A polar protein surface is awkward to bind: its side chains are already comfortable in water, and a binder must repay each one it buries with a hydrogen bond or an opposite charge. This site on a rhodanese domain-containing protein mixes lysines, acidic residues and small polar groups.

Target sequence: MTKVISTESEQIHTMDANQIAHYKRKLQYEIDSWDLTQAIQQKENIVVIDARSAEAYKREHIPGAVNFSYKTINKDSAQSRLNYDTLYVTYCDGIGCNASTKGALKLAELGYKVKELIGGIDWWKRDQYPTNLESLQNIGPNNSCGCD

Starting minibinder, 94 residues: GKKEIEKEKEKLRKQMVKITEEIMKEVKGKDKDMAHFLQTAADRLKKGKTTGETLIENLEEFFGDPDIHPTEEIKKKVKKIIKKAKKLAKLEAQ

Backbone model:
């Protein structure tokens, strides 16, 4: 087979369709924290899923998220808890955690609409969005607003 | 006939619910994910909203996860549920 790169300059600049498709898929199936907060504020039909264990969820989670451990996602549990018209956004701890991807895959295989939250709860916190734990700590003495 | 088949299906579902609830008691407060999985299975069985084939798939996937550590007694009970679920699936295919 002839090596095209050395003899035809036009082929040196050929687009790689697989590379293009890869970045398009990332843009389509991932969502960042800012876009997620905008979607929630605009009351879009979206539900955030914490794909971690119940114990991790209890310690700290994104406010409004529901816990649905990836280990417990199956046809029965999804039909029991979810609907096909909602966009689900899965997350876990972040880099080094694959619970969100495992959860998203199971949901996608079952026919649900799903995206992953880029960077999970770790990046959410780095972007200075509140969690249930931080909200609880900050609401303490000042949450009454003088009503008491 | 058809009535006898439906009676046998319901008998199998009730037996599987009983075993599932026994496991749930053993794990309550010890493994919340297993308890949630089992609660869903029991509820779906009671309502007739799962099939034997689906239940087998769910059980094998959950208990096949290397991070799930059931006791030997729980493993024994899960095998009994799967055996009954196979009988249910066979009746459902008729």
């Amino acid at each position: 087979m002839t090596k095209v790169i050395s003899t035809e300059s036009e082929q040196i600049h050929t687009m790689d369709a697989n590379q293009i498709a890869h970045y398009k898929r990332k843009l389509q199936y991932e969502i960042d924290s800012w876009d997620l907060t905008q979607a929630i504020q605009q009351k879009e039909n979206i539900v955030v899923i914490d794909a971690r264990s119940a114990e991790a969820y209890k310690r700290e989670h994104i406010p409004g998220a529901v816990n649905f451990s990836y280990k417990t996602i199956n046809k029965d549990s999804a039909q029991s808890r979810l609907n096909y018209d909602t966009l689900y956004v899965t997350y876990c701890d972040g880099i080094g955690c694959n619970a969100s991807t495992k959860g998203a895959l199971k949901l996608a295989e079952l026919g649900y609409k799903v995206k992953e939250l880029i960077g999970g709860i770790d990046w959410w916190k780095r972007d200075q969005y509140p969690t249930n734990l931080e909200s609880l700590q900050n609401i303490g003495p000042n949450n009454s607003c003088g009503c008491d | 006939g058809k009535k006898e088949i439906e009676k046998e299906k319901e008998k199998l579902r009730k037996q599987m619910v009983k075993i599932t609830e026994e496991i749930m008691k053993e794990v309550k407060g010890k493994d919340k994910d297993m308890a949630h999985f089992l609660q869903t299975a029991a509820d779906r069985l009671k309502k007739g909203k799962t099939t034997g084939e689906t239940l087998i798939e769910n059980l094998e996937e959950f208990f096949g996860d290397p991070d799930i550590h059931p006791t030997e007694e729980i493993k024994k009970k899960v095998k009994k549920i799967i055996k009954k679920a196979k009988k249910l699936a066979k009746l459902e295919a008729q």

Every structure and effect on binding here is a computed estimate, plausible perhaps, but never measured. Each step is compared with the baseline, the best design so far. Residues belong to the binder unless labelled as the target's.

## Step 1: Asp33 and Arg44

Helix 2 takes histidine in place of Asp33 and lysine in place of Arg44. Asp33 lies near the like charge of target Glu55, while Arg44 forms a salt bridge with target Asp76 and a hydrogen bond with target Gln79.

The model says this pair greatly weakens the interface. It finds no reliable binding geometry, so contacts cannot explain the loss.

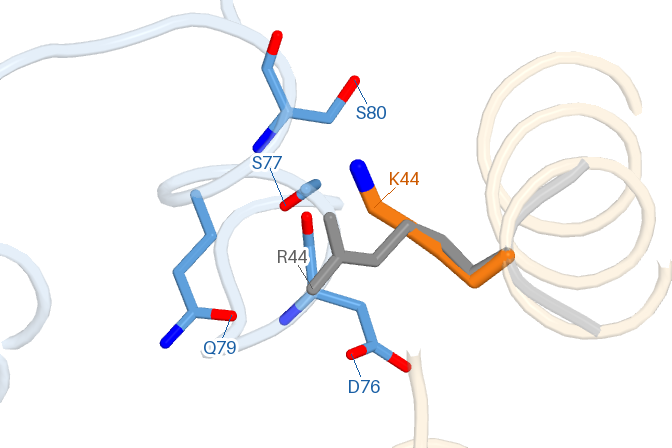
Lysine in place of Arg44, overlaid on the baseline pose, with the old side chain gray, the new one orange, and target residues including Asp76 and Gln79 blue. Dashes in these pictures mark polar contacts in a single prediction; the text counts only contacts that most of the models share.

## Step 2: Asp33 and Phe62

Leucine in place of Asp33 removes the charge near target Glu55. Serine in place of Phe62, in helix 3, removes a ring resting against target Lys71.

Predicted affinity is far lower than the baseline's, and the binder's placement is uncertain. Serine may be too small to cover the lysine's hydrocarbon stem.

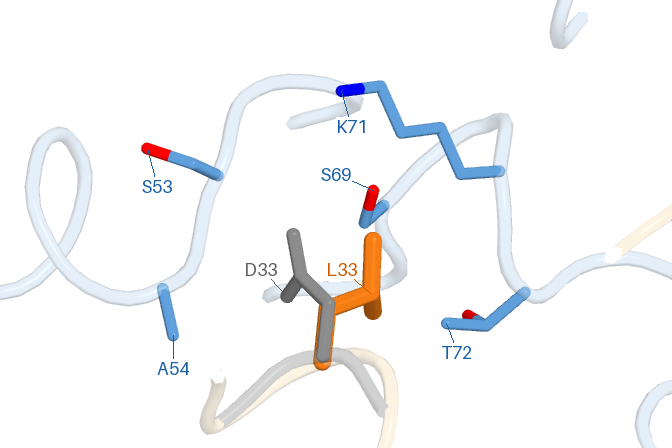
Leucine in place of Asp33, overlaid on the baseline pose near target Ser53, Ser69 and Lys71.

## Step 3: Asp33 and Asp67

Tyrosine goes in place of both Asp33, near target Glu55, and Asp67, a loop residue salt-bridged to target Lys71.

The predicted result is a much looser binder, with no dependable orientation. Trading two carboxylates for bulky rings plausibly suits this lysine-bearing surface poorly.

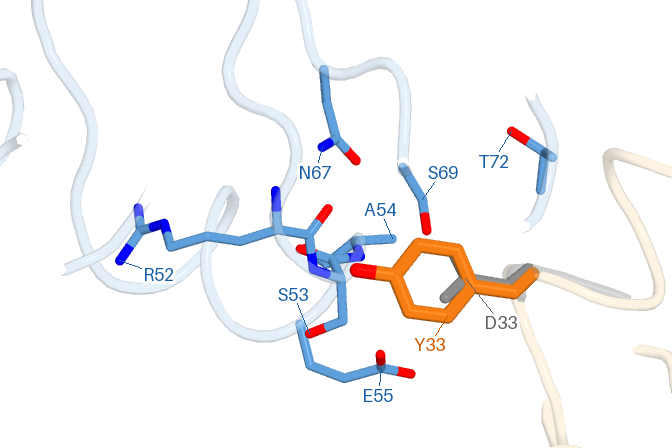
Tyrosine in place of Asp33, overlaid on the baseline pose near target Ser53, Glu55 and Ser69.

## Step 4: Lys32 and Phe62

This variant has glutamine in place of Lys32 and isoleucine in place of Phe62. Lys32, in helix 2, touches target Ala54 near the like charge of target Lys58; Phe62 meets target Lys71.

The pair leaves a much weaker binder in the model, without a settled position. Removing a repulsion ought to help, so suspicion falls on the lost ring, though neither replacement is tested alone.

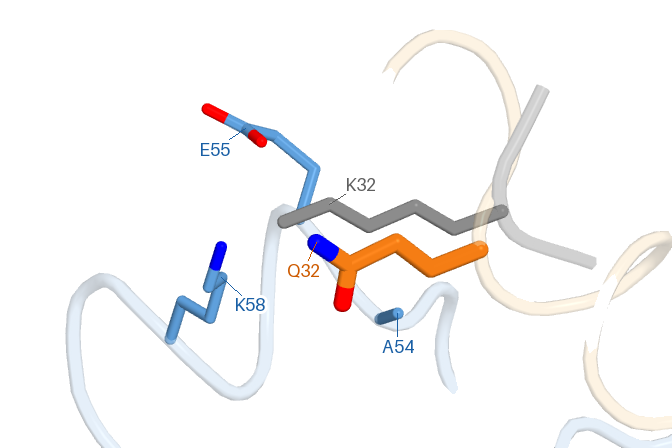
Glutamine in place of Lys32, beside target Ala54, Glu55 and Lys58.

## Step 5: Lys32 and Arg44

Phenylalanine in place of Lys32 removes the positive charge near target Lys58. Glutamine in place of Arg44 gives up the salt bridge to target Asp76.

Predicted binding improves, and both replacements enter the baseline. Phe32 lies against target Ala54 and Glu55, Gln44 still touches target Asp76, and Asp33 gains a hydrogen bond to target Ser69. Reduced repulsion and added contact may outweigh the lost bridge.

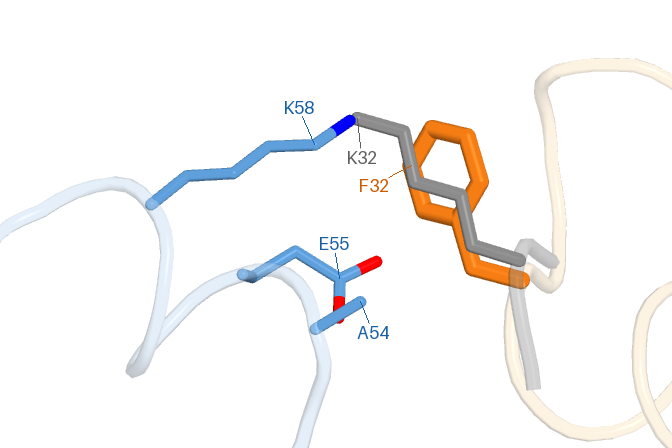
Phenylalanine in place of Lys32, beside target Ala54, Glu55 and Lys58.

## Step 6: Asp33 and Asp67

Asparagine in place of Asp33 alters the partner of target Ser69. Tryptophan goes in place of Asp67, which now only grazes target Tyr70 and Lys71.

The model reports severely impaired binding and no trustworthy arrangement. Asparagine keeps aspartate's shape, so charge may matter at position 33, but tryptophan's bulk could equally be responsible.

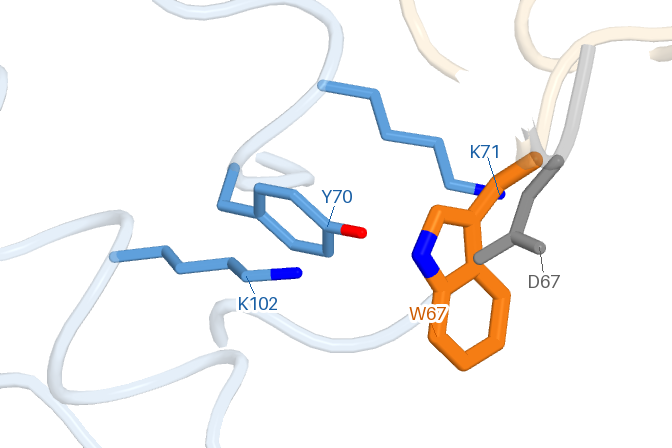
Tryptophan in place of Asp67, overlaid on the baseline pose near target Tyr70, Lys71 and Lys102.

## Step 7: Asp33 and Asn58

Threonine in place of Asp33, the partner of target Ser69, accompanies aspartate in place of Asn58. From helix 3, Asn58 touches target Asn74 and hydrogen-bonds to target Asp76.

The model says the interface weakens sharply, and its geometry is unresolved. Asp58 would put a negative charge where an amide faced the target's carboxylate, a likely source of repulsion.

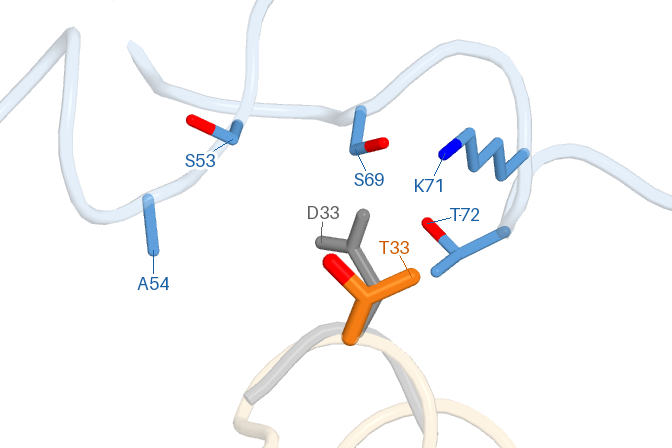
Threonine in place of Asp33, overlaid on the baseline pose near target Ser53, Ser69 and Lys71.

## Step 8: Asp33 and Gln44

Glutamate in place of Asp33 lengthens the acid bonded to target Ser69. Tyrosine in place of Gln44 enlarges the residue against target Asp76.

Computed affinity falls far below the baseline's, with no convincing fit. The longer acid may overshoot its partner, or the ring may crowd the interface.

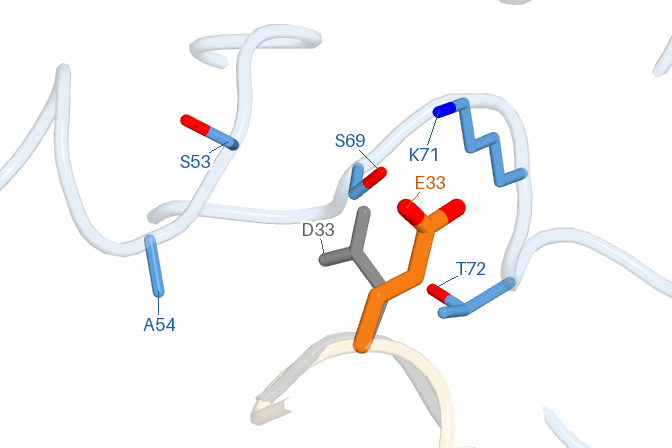
Glutamate in place of Asp33, overlaid on the baseline pose near target Ala54, Ser69 and Lys71.

## Step 9: Phe37 and Asp65

Histidine goes in place of Phe37 in helix 2, and serine in place of loop residue Asp65. Phe37 brushes target Thr72 and Asn74; Asp65 skims target Tyr70 and Lys71.

The binder is expected to be far looser and cannot be placed reliably. Such light contacts do not explain so large a loss.

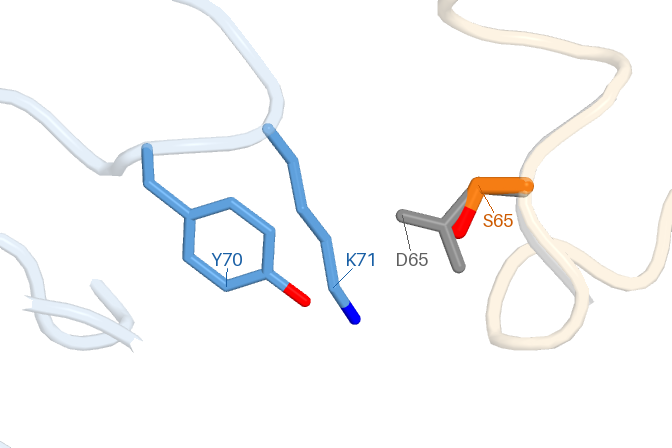
Serine in place of Asp65, overlaid on the baseline pose near target Tyr70 and Lys71.

## Step 10: Asp33 and Asn58

Lysine in place of Asp33 and tyrosine in place of Asn58 change the hydrogen-bond partners of target Ser69 and Asp76, respectively.

This leaves a far weaker predicted binder, lacking a clear docking position. Lys33 could repel target Lys71, and tyrosine may not fit where the compact amide does.

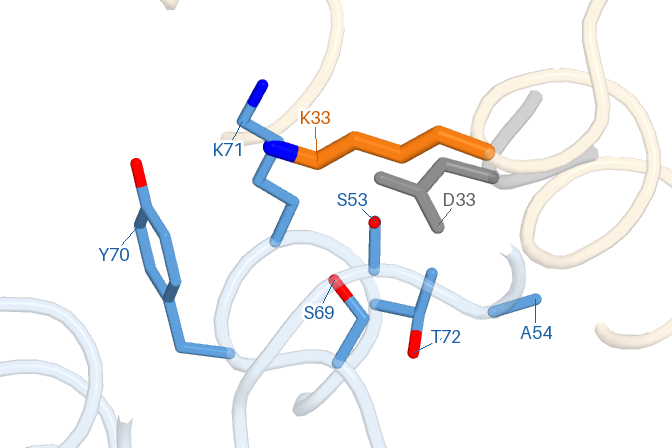
Lysine in place of Asp33, overlaid on the baseline pose near target Ser69, Tyr70 and Lys71.

## Step 11: Gln44 and Glu61

Alanine in place of Gln44 trims the residue against target Asp76. Aspartate in place of Glu61 shortens the helix 3 acid paired with target Lys106.

Modelled binding improves, and both replacements carry forward. Ala44 keeps its contact, Asp61 keeps the salt bridge, and Asp65 gains a hydrogen bond to target Tyr70. Shorter side chains may do the same work while losing less freedom of motion.

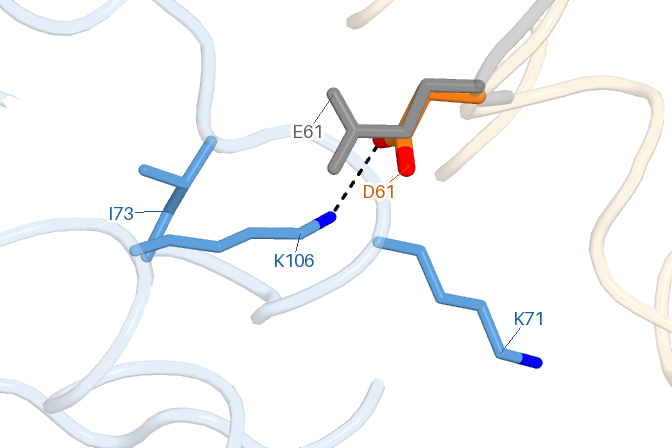
Aspartate in place of Glu61, with target Lys71, Ile73 and Lys106.

## Step 12: His36 and Thr50

Isoleucine goes in place of His36, a helix 2 residue just reaching target Ala54. Histidine goes in place of Thr50, which hydrogen-bonds to target Asp76 from a loop.

The model returns heavily impaired binding and an ill-defined complex. One possible cause is that histidine cannot reproduce the short reach of threonine's hydroxyl.

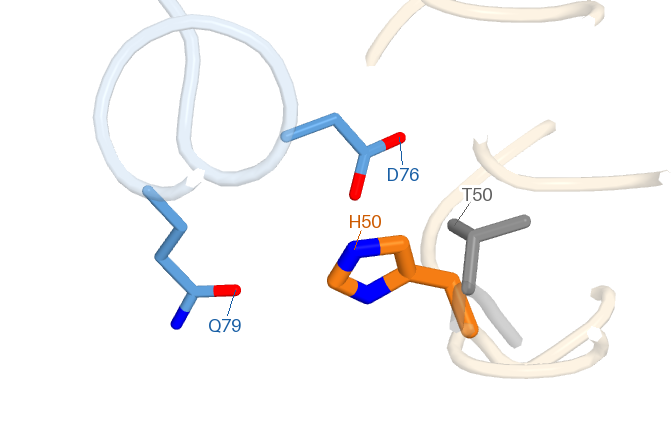
Histidine in place of Thr50, beside target Asp76 and Gln79.

## Step 13: Ala35 and Thr40

Helix 2 takes phenylalanine in place of both Ala35, which has no persistent target contact, and Thr40, which sits against target Asp76 and Ser77.

The model says the interface is greatly weakened. Phe35 remains unengaged, while Phe40 meets target Thr72, Ser77 and Arg81 but loses target Asp76. The ring may be too large for this polar patch, or Phe35 may disturb the binder's fold.

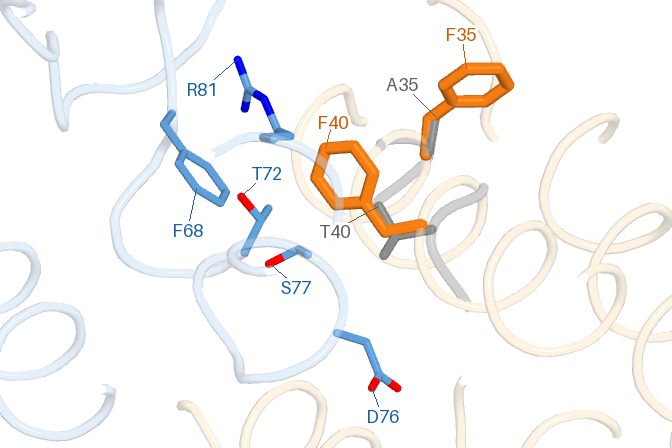
Phenylalanine in place of Thr40 and Ala35, with target Thr72, Asp76, Ser77 and Arg81.

## Step 14: Lys87 and Ala93

Helix 4 takes glutamate in place of Lys87 and lysine in place of Ala93. Neither original residue consistently touches the target.

Predicted affinity is similar, and the baseline stays. The new residues make no lasting contact either, which probably explains the indifference.

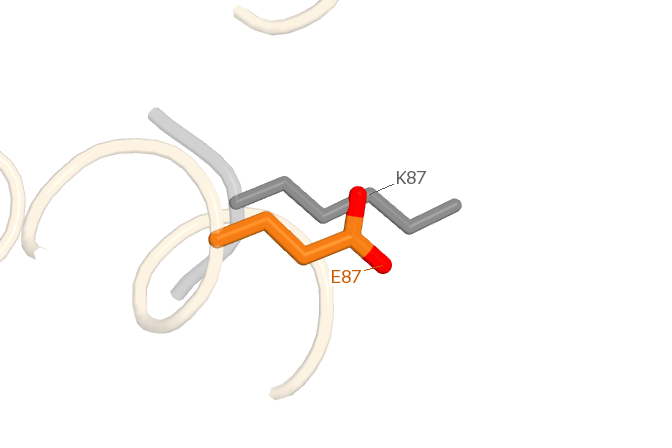
Glutamate in place of Lys87, with no target residue near enough to show.

## Step 15: Phe32 and Ile68

Glutamate goes in place of Phe32, which rests on target Ala54 and Glu55. Valine goes in place of Ile68, a loop residue against target Lys71.

The pair is predicted to make a tighter binder and joins the baseline. Glu32 only grazes target Ala54 and Lys58, and Val68 hardly reaches target Lys71. Asp33, however, exchanges its bond to target Ser69 for contact with target Ser53, a hydrogen bond to the backbone of target Ala54 and a salt bridge with target Lys71. The gain may thus be indirect, perhaps helped by attraction between Glu32 and target Lys58.

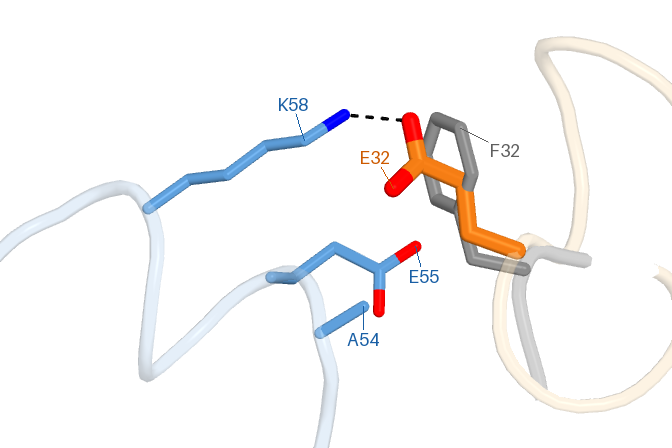
Glutamate in place of Phe32, beside target Ala54, Glu55 and Lys58.

## What the target wants

The best design carries Glu32, Ala44, Asp61 and Val68, and its predicted binding is far better than the starting design's.

Its sequence: GKKEIEKEKEKLRKQMVKITEEIMKEVKGKDEDMAHFLQTAADALKKGKTTGETLIENLEDFFGDPDVHPTEEIKKKVKKIIKKAKKLAKLEAQ

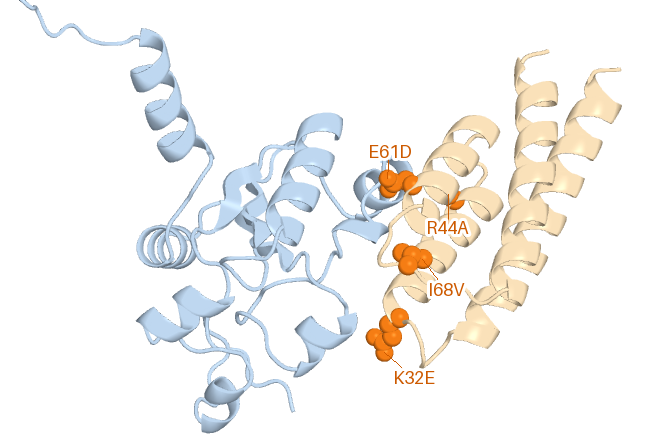
The whole final complex, with the target pale blue, the binder pale orange and side chains that differ from the start as orange spheres.

The predictions favor short acids facing the target's lysines: Asp33 at target Lys71, Asp61 at target Lys106, and Asp65 at target Tyr70 and Lys71. Every variant that replaces Asp33 fares far worse, although each also carries a second replacement. Around target Asp76, they favor compact, neutral residues, with Thr50 and Asn58 supplying hydrogen bonds and Thr40 and Ala44 close contact. Phe62 provides an aromatic surface against target Lys71 and Thr72.

Because all replacements come in pairs, the cautions are inferences: avoid bulky rings or negative charge beside target Asp76, positive charge at position 32, and loss of Asp33 or the Phe62 ring.